The binder, an 89-residue miniprotein, covers the N-terminal edge of a leucine-rich repeat domain-containing protein from an unclassified Streptomyces. This surface offers an exposed β-strand beside loops and a short helix rich in hydrophobic side chains. All structures and binding outcomes here come from computation, and none has been measured.

Target sequence: MLDLRGRSLPLGPVLADWTSLRDLVLRGTHAPWSLDGFAPGVALNSVNLYSVTPEDAGPVGLSRHRRLRSVSLGECWAPRHPGEWQELAPLTELAELAVTGSALRLAPDGLCMPSVEELHVPRAFDGGLDLARRLPAIFPRLRVLSGDFDEAAVRALLPSHIKVIRS

Starting binder: LDIDVAEIVRRAAAAPDDERQVGEYPAGSQQLGVLAYRDDDALFVLFYLAPLGGDEDDAEFSIEGSFPVDDFSLDDVRRLFDAVEAAAA

The two are predicted to dock like this:
């Protein structure tokens, strides 16, 4: 449900019926929303959230959309438990991912998402050195890493084929 | 709002890549916008709510969807626009 300056907008049911919908971008909304209600014919390719203020960091229903190739959650996803990565881990076609350093630090031991080639980390914190040591194991096909990293230090820890972009 | 969202979207589907089709409408103390464009075989439709005189860069809220240019529903686009318009009024 969207909050338009104190107005609630039940977009979920409307969006769920769009069997031709492929990419979804939401900006400036409040209330939590779920992808579980989407009709079986909906084959989402991407979901991007910007400035969405969830009331709870609970599940979003992403794991049901197995054709997702790009997911940008950024600061809109604040997992509290390693198990919440179950929303992303099954996405075997996911090529692009944007999550925070805090979310990555919470990733369960043994998590492997081999399809991800591009990772954006908008809030890496502390230059991201601890993350850089873990990233090749989590994302063995990673080719592009962007975020607020200590670029020189992170490059020294990563395989040379990974392009590091400071953002 | 009397402007035909379907016409804006239809024009975008027929236009060259990245050629924006835009309609903007007052919605109370704000401005509701519809922006559509194609990129190769994808059709992008953006609804946004901005201060009067603003555009999508000033939006306090936006929702964008994309669809195959050969397989989209103007009725679905219209239903979403109607829902956003009702909430903005």
């Amino acid at each position: 449900m969207l909050d338009l300056r104190g107005r609630s907008l039940p977009l979920g049911p409307v969006l769920a019926d769009w069997t031709s919908l492929r990419d979804l971008v939401l900006r400036g909304t409040h209330a939590p929303w779920s992808l579980d209600g989407f009709a079986p014919g909906v084959a989402l390719n991407s979901v991007n959230l910007y400035s969405v203020t969830p009331e709870d960091a609970g599940p979003v229903g992403l794991s049901r959309h197995r054709r997702l190739r790009s997911v940008s959650l950024g600061e809109c996803w604040a997992p509290r438990h390693p198990g919440e990565w179950q929303e992303l881990a099954p996405l075997t076609e996911l090529a692009e991912l944007a999550v925070t350093g805090s979310a990555l630090r919470l990733a369960p031991d043994g998590l492997c998402m081999p399809s991800v080639e591009e990772l954006h980390v908008p809030r890496a914190f502390d230059g991201g050195l601890d993350l850089a040591r873990r990233l090749p194991a989590i994302f063995p096909r990673l080719r592009v890493l962007s975020g607020d990293f200590d670029e020189a230090a992170v490059r020294a820890l990563l395989p040379s084929h990974i392009k590091v972009i400071r953002s | 709002l009397d402007i035909d969202v379907a016409e804006i979207v239809r024009r975008a589907a027929a236009a060259p890549d990245d050629e924006r089709q835009v309609g903007e409408y007052p919605a109370g103390s704000q401005q509701l916008g519809v922006l559509a464009y194609r990129d190769d075989d994808a059709l992008f439709v953006l609804f946004y709510l901005a201060p009067l005189g603003g555009d999508e860069d000033d939006a306090e809220f936006s929702i964008e969807g994309s669809f195959p240019v050969d397989d989209f529903s103007l009725d679905d686009v219209r239903r979403l626009f109607d829902a956003v318009e009702a909430a903005a009024a």

The binder's fourth strand pairs with the target's Arg22 to Arg27, while its second helix lies over the target's Leu4, Leu9, Val14 and Trp18. Each mutant is built from the reference, the best design so far.

## Mutant 1: positions 49, 67 and 71

Scoring leucine 49 to phenylalanine, phenylalanine 67 to glutamate and aspartate 71 to tyrosine together suggests much poorer binding. Phe67, on the pairing strand, rests against the target's Trp18, Ser20 and Leu21. Glu67 hydrogen-bonds to Trp18 and Ser20 but packs only against Ser20, and Phe49 and Tyr71 offer little contact. Replacing a ring with a charge beside hydrophobic residues is a plausible cost, though not isolated here.

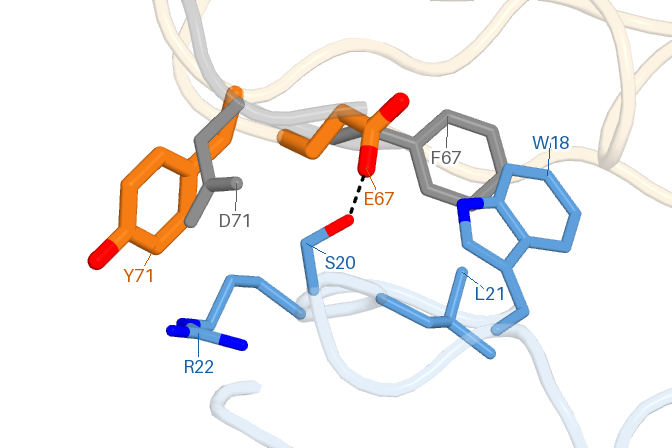
Phenylalanine 67 to glutamate and aspartate 71 to tyrosine near the target's Trp18, Ser20, Leu21 and Arg22, with old side chains gray, new ones orange and target residues blue. Dashes in these pictures mark polar contacts in a single prediction; the text goes by what most predictions agree on, which may be fewer bonds.

## Mutant 2: position 60

The glutamate 60 to asparagine mutant is predicted to bind about as well as the reference. Glu60, early in the pairing strand, forms a salt bridge with the target's Arg5, whereas Asn60 only grazes Gly28 and Thr29. The bridge seems dispensable, so the reference stays.

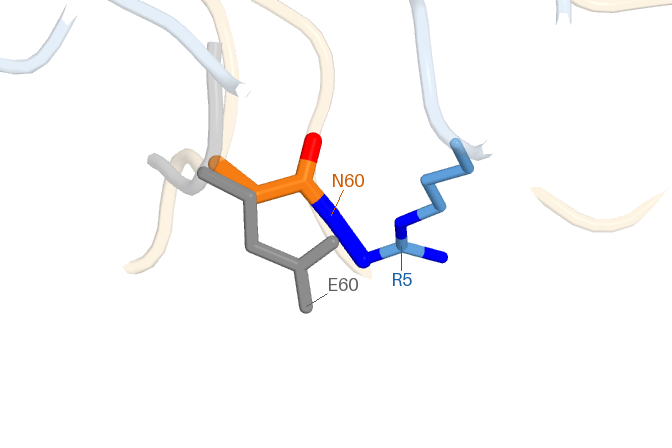
Glutamate 60 to asparagine, with the target's Arg5.

## Mutant 3: positions 76, 83 and 84

This mutant changes aspartate 76 to tyrosine, alanine 83 to glutamate and valine 84 to tyrosine. Predicted verdict: an impaired binder. Along the second helix, Tyr76 adds the target's Val14 to the existing Trp18 contact, Tyr84 reaches Leu4, and Glu83 remains marginal. The binder's Leu80 leaves Trp18 and picks up Leu9, so the added bulk may unseat the helix.

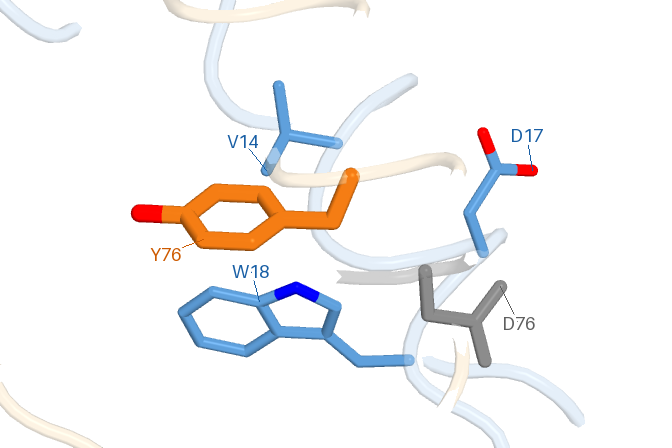
Aspartate 76 to tyrosine, with the target's Val14, Asp17 and Trp18.

## Mutant 4: position 87

Against the reference, alanine 87 to leucine is predicted to make a better binder. Near the end of the second helix, Ala87 touches the target's Leu4 and Leu9. Leu87 instead leans on Arg7 and hydrogen-bonds to it through the backbone. The binder's Gln30, Leu49 and Glu60 also gain contact with the target's Leu2, so the benefit may come from a shift in how the binder sits. This mutant becomes the reference.

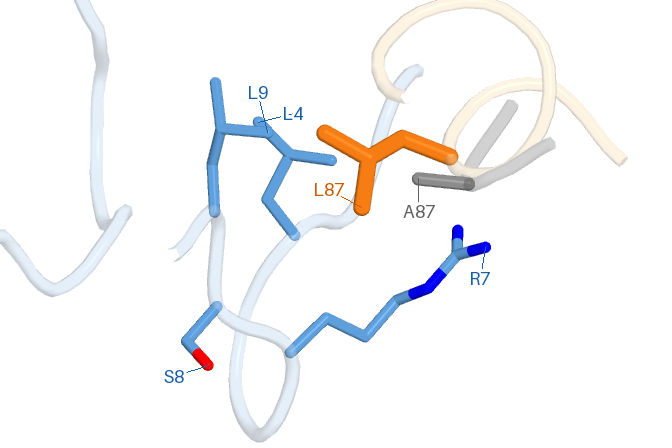
Alanine 87 to leucine, with the target's Leu4, Arg7, Ser8 and Leu9.

## Mutant 5: position 72

With phenylalanine 72 to arginine, the modelled binder grips the target less well. This loop residue goes from brushing the target's Ser20 to hydrogen-bonding with Thr19. However, the binder's Asp71 loses its backbone hydrogen bond to Ser20, and Leu49 leaves Leu2. The ring may help hold the loop in shape.

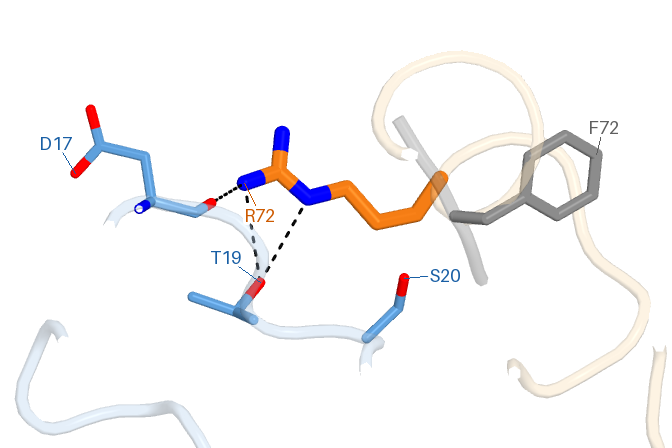
Phenylalanine 72 to arginine, with the target's Asp17, Thr19 and Ser20.

## Mutant 6: positions 60, 63 and 80

Scoring glutamate 60 to valine, isoleucine 63 to valine and leucine 80 to tyrosine suggests poorer binding. Val60 gives up the hydrogen bond to the backbone of the target's Leu2, and the shorter Val63 loses firm contact with Leu24 and Leu26. Tyr80 covers Val14, Leu15 and Trp18 as leucine does. The binder's Arg79 gains a salt bridge with the target's Asp17, but Leu87 leaves Arg7. Looser strand packing is one possible cause.

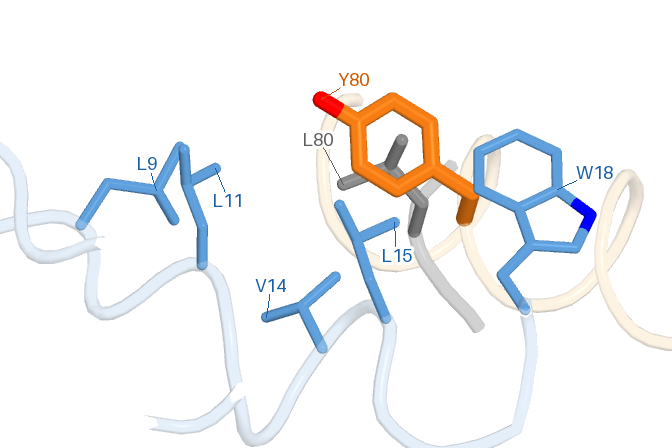
Leucine 80 to tyrosine, with the target's Leu9, Leu11, Val14, Leu15 and Trp18.

## Mutant 7: positions 61, 62 and 67

The mutant combining phenylalanine 61 to glutamate, serine 62 to glycine and phenylalanine 67 to tryptophan is predicted to be by far the weaker binder. In the reference, these strand residues respectively cover the target's Leu4, pair with Arg27, and contact Trp18 and Leu21. The mutant cannot be placed reliably on the target, so its contacts are unknown. A charge facing leucine, a more flexible strand or an oversized ring could each contribute.

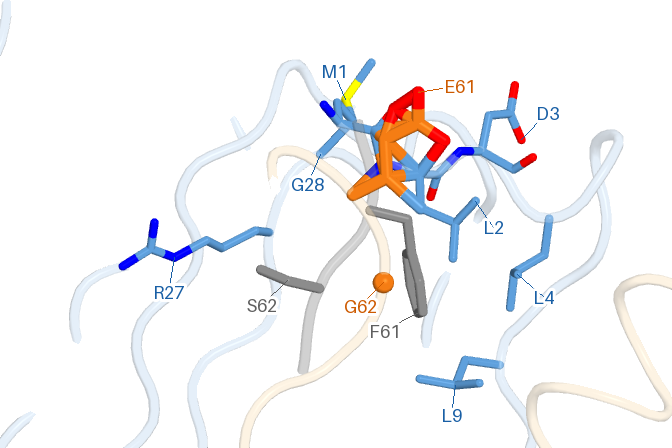
Phenylalanine 61 to glutamate and serine 62 to glycine, with target residues including Leu2, Leu4, Leu9 and Arg27.

## Mutant 8: position 66

Here serine 66 changes to valine. Computed verdict: an impaired binder. Ser66 pairs through its backbone with the target's Arg22 and Asp23 and makes further hydrogen bonds to Asp23. Val66 keeps the pairing but has no hydroxyl, and the extra bonds disappear, along with some helix contact at the target's Val14 and Trp18. Losing a polar partner for the aspartate probably matters.

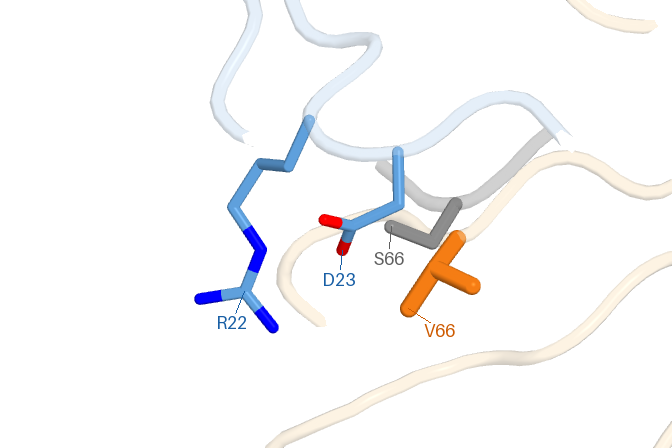
Serine 66 to valine, with the target's Arg22 and Asp23.

## Mutant 9: position 66

Against the reference, serine 66 to asparagine is expected to leave a poorer binder. Asn66 keeps the strand pairing and a hydrogen bond to the target's Asp23, but lacks serine's extra bond to that residue's backbone. The binder's Leu87 also stops packing against Arg7. Polarity alone appears insufficient, since valine and asparagine both miss a bond that the small hydroxyl can make.

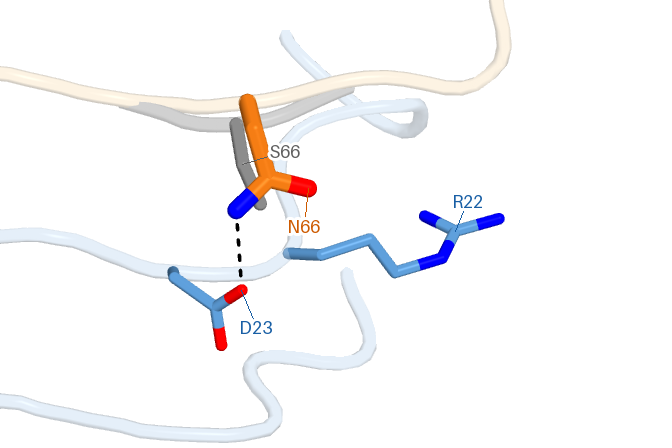
Serine 66 to asparagine, with the target's Arg22 and Asp23.

## Mutant 10: positions 72, 77 and 86

With phenylalanine 72 to glutamine, valine 77 to tryptophan and alanine 86 to glutamate, the predicted grip is worse. Gln72 loses a faint contact with the target's Ser20, Trp77 meets Trp18 just as valine does, and Glu86 only skims Arg7. The salt bridge from the binder's Arg79 to the target's Asp17 appears, but Leu49 and Glu60 both leave the target's Leu2. No single change can be blamed.

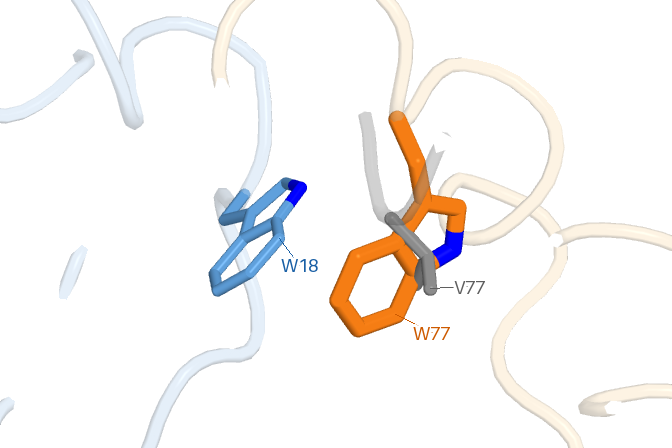
Valine 77 to tryptophan, with the target's Trp18.

## Mutant 11: position 60

Scoring glutamate 60 to histidine suggests poorer binding. In this reference, Glu60 lies against the target's Leu2 and hydrogen-bonds to its backbone. His60 hardly reaches Arg27 and Gly28, and the binder's Gln30 and Leu49 lose Leu2 as well. That loss may explain the contrast with asparagine, which was tested before these Leu2 contacts formed.

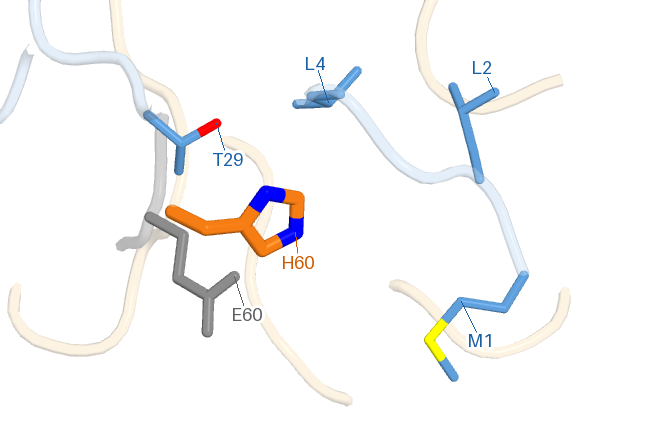
Glutamate 60 to histidine, with the target's Met1, Leu2, Leu4 and Thr29.

## Mutant 12: position 70

The aspartate 70 to proline mutant is predicted to be the weaker binder. Neither residue at this loop position makes lasting contact with the target. The binder's Leu87 gains the target's Leu4 while Gln30 loses Leu2, an exchange that does not clearly explain the result.

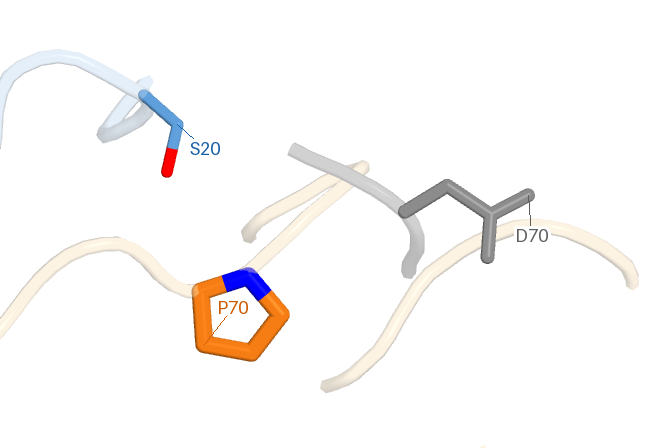
Aspartate 70 to proline near the target's Ser20, with the old binder overlaid on the new pose.

## Mutant 13: positions 17, 30 and 87

This mutant changes the binder's aspartate 17 to arginine, glutamine 30 to glycine and leucine 87 to alanine. Predicted verdict: an impaired binder. Position 17 stays off the interface. Gly30, in the second strand, has no side chain to cover the target's Leu2, and Ala87 keeps the backbone hydrogen bond to Arg7 without packing against it. Both truncations remove contact, and either may contribute.

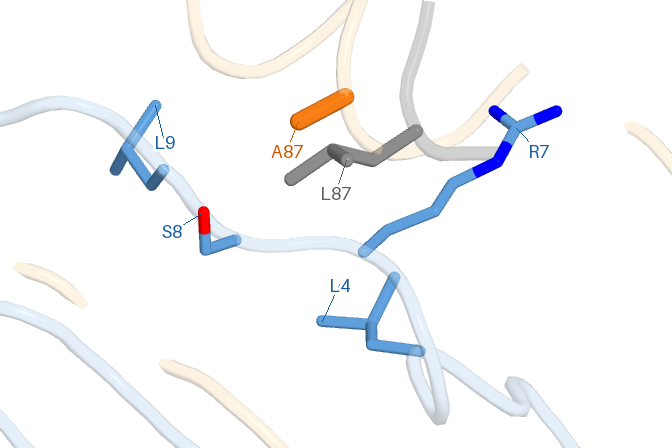
Leucine 87 to alanine, with the target's Leu4, Arg7, Ser8 and Leu9.

## Mutant 14: position 49

Against the reference, leucine 49 to phenylalanine is predicted to leave a poorer binder. From the third strand, Phe49 reaches the target's Leu4 as well as Leu2, but the binder's Glu60 loses Leu2 and Val77 loses Trp18. The ring may disturb the surrounding fit, so this change could also have contributed in mutant 1.

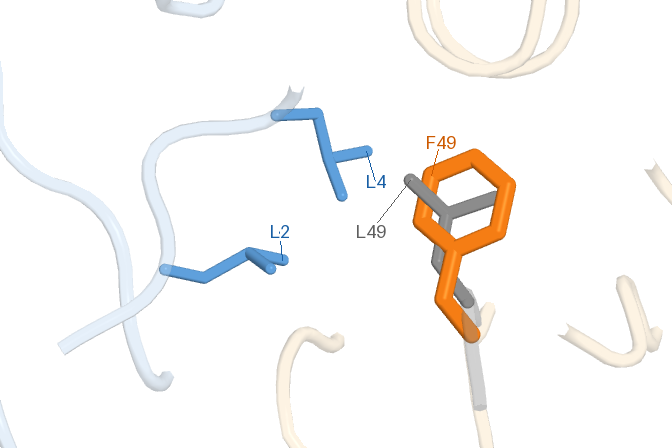
Leucine 49 to phenylalanine, with the target's Leu2 and Leu4.

## Mutant 15: positions 30, 65 and 87

With glutamine 30 to arginine, glycine 65 to alanine and leucine 87 to valine, the modelled binder grips the target better. Arg30 keeps the target's Leu2, extends over Met1 and hydrogen-bonds to its backbone. Gly65 only grazes Leu21 and Asp23, whereas Ala65 puts a methyl against Trp18. Val87 packs against Leu4 in place of Arg7 and retains the backbone bond to Arg7. The binder's Ile63, Phe67 and Pro68 lose contact with Leu24, Leu21 and Arg22, respectively. The changes share the credit, and all are carried forward.

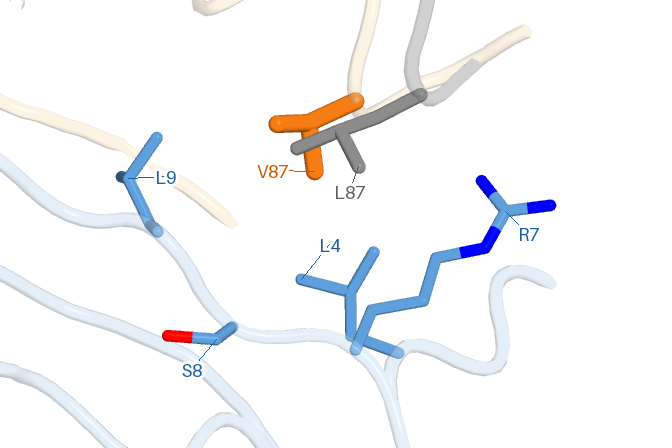
Leucine 87 to valine, with the target's Leu4, Arg7, Ser8 and Leu9.

## Final design and target preferences

Mutant 15 is the best overall, differing from the start by Arg30, Ala65 and Val87. Its interface is modelled with confidence, and its predicted binding is far better than the starting binder's.

Final binder: LDIDVAEIVRRAAAAPDDERQVGEYPAGSRQLGVLAYRDDDALFVLFYLAPLGGDEDDAEFSIEASFPVDDFSLDDVRRLFDAVEAVAA

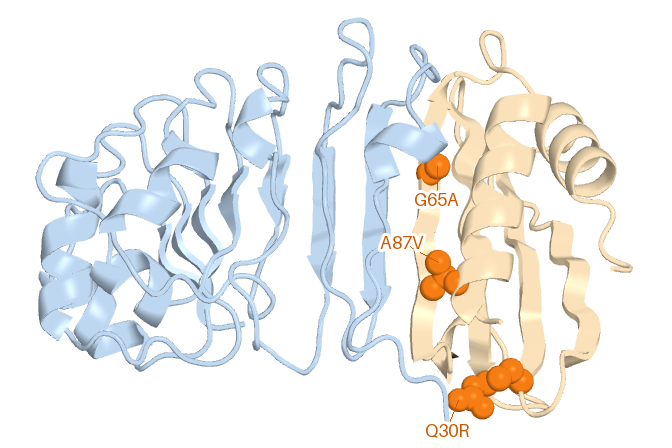
The final complex, with the target pale blue, the binder pale orange and side chains that differ from the start as orange spheres.

The predictions favor a strand whose Ser62, Glu64 and Ser66 pair with the target's exposed edge, with serine preferred at 66 beside Asp23. They favor hydrophobic side chains along that strand: Phe61 over the target's Leu4 and Leu9, Ile63 over Leu26, and Ala65 and Phe67 against Trp18. The helix adds Val77 and Leu80 at Trp18, and does best with a mid-sized aliphatic residue at 87 near Leu4 and Arg7. The target's Met1 and Leu2 appear to suit a long polar side chain at binder position 30, with leucine at 49.

The predictions disfavor phenylalanine at 49, histidine at 60, proline at 70 and arginine at 72. Charges at 61 or 67 and extra aromatics on the helix also look unfavorable, though they were tested only in combinations. New salt bridges and hydrogen bonds at the rim bring no predicted gain when existing packing is lost.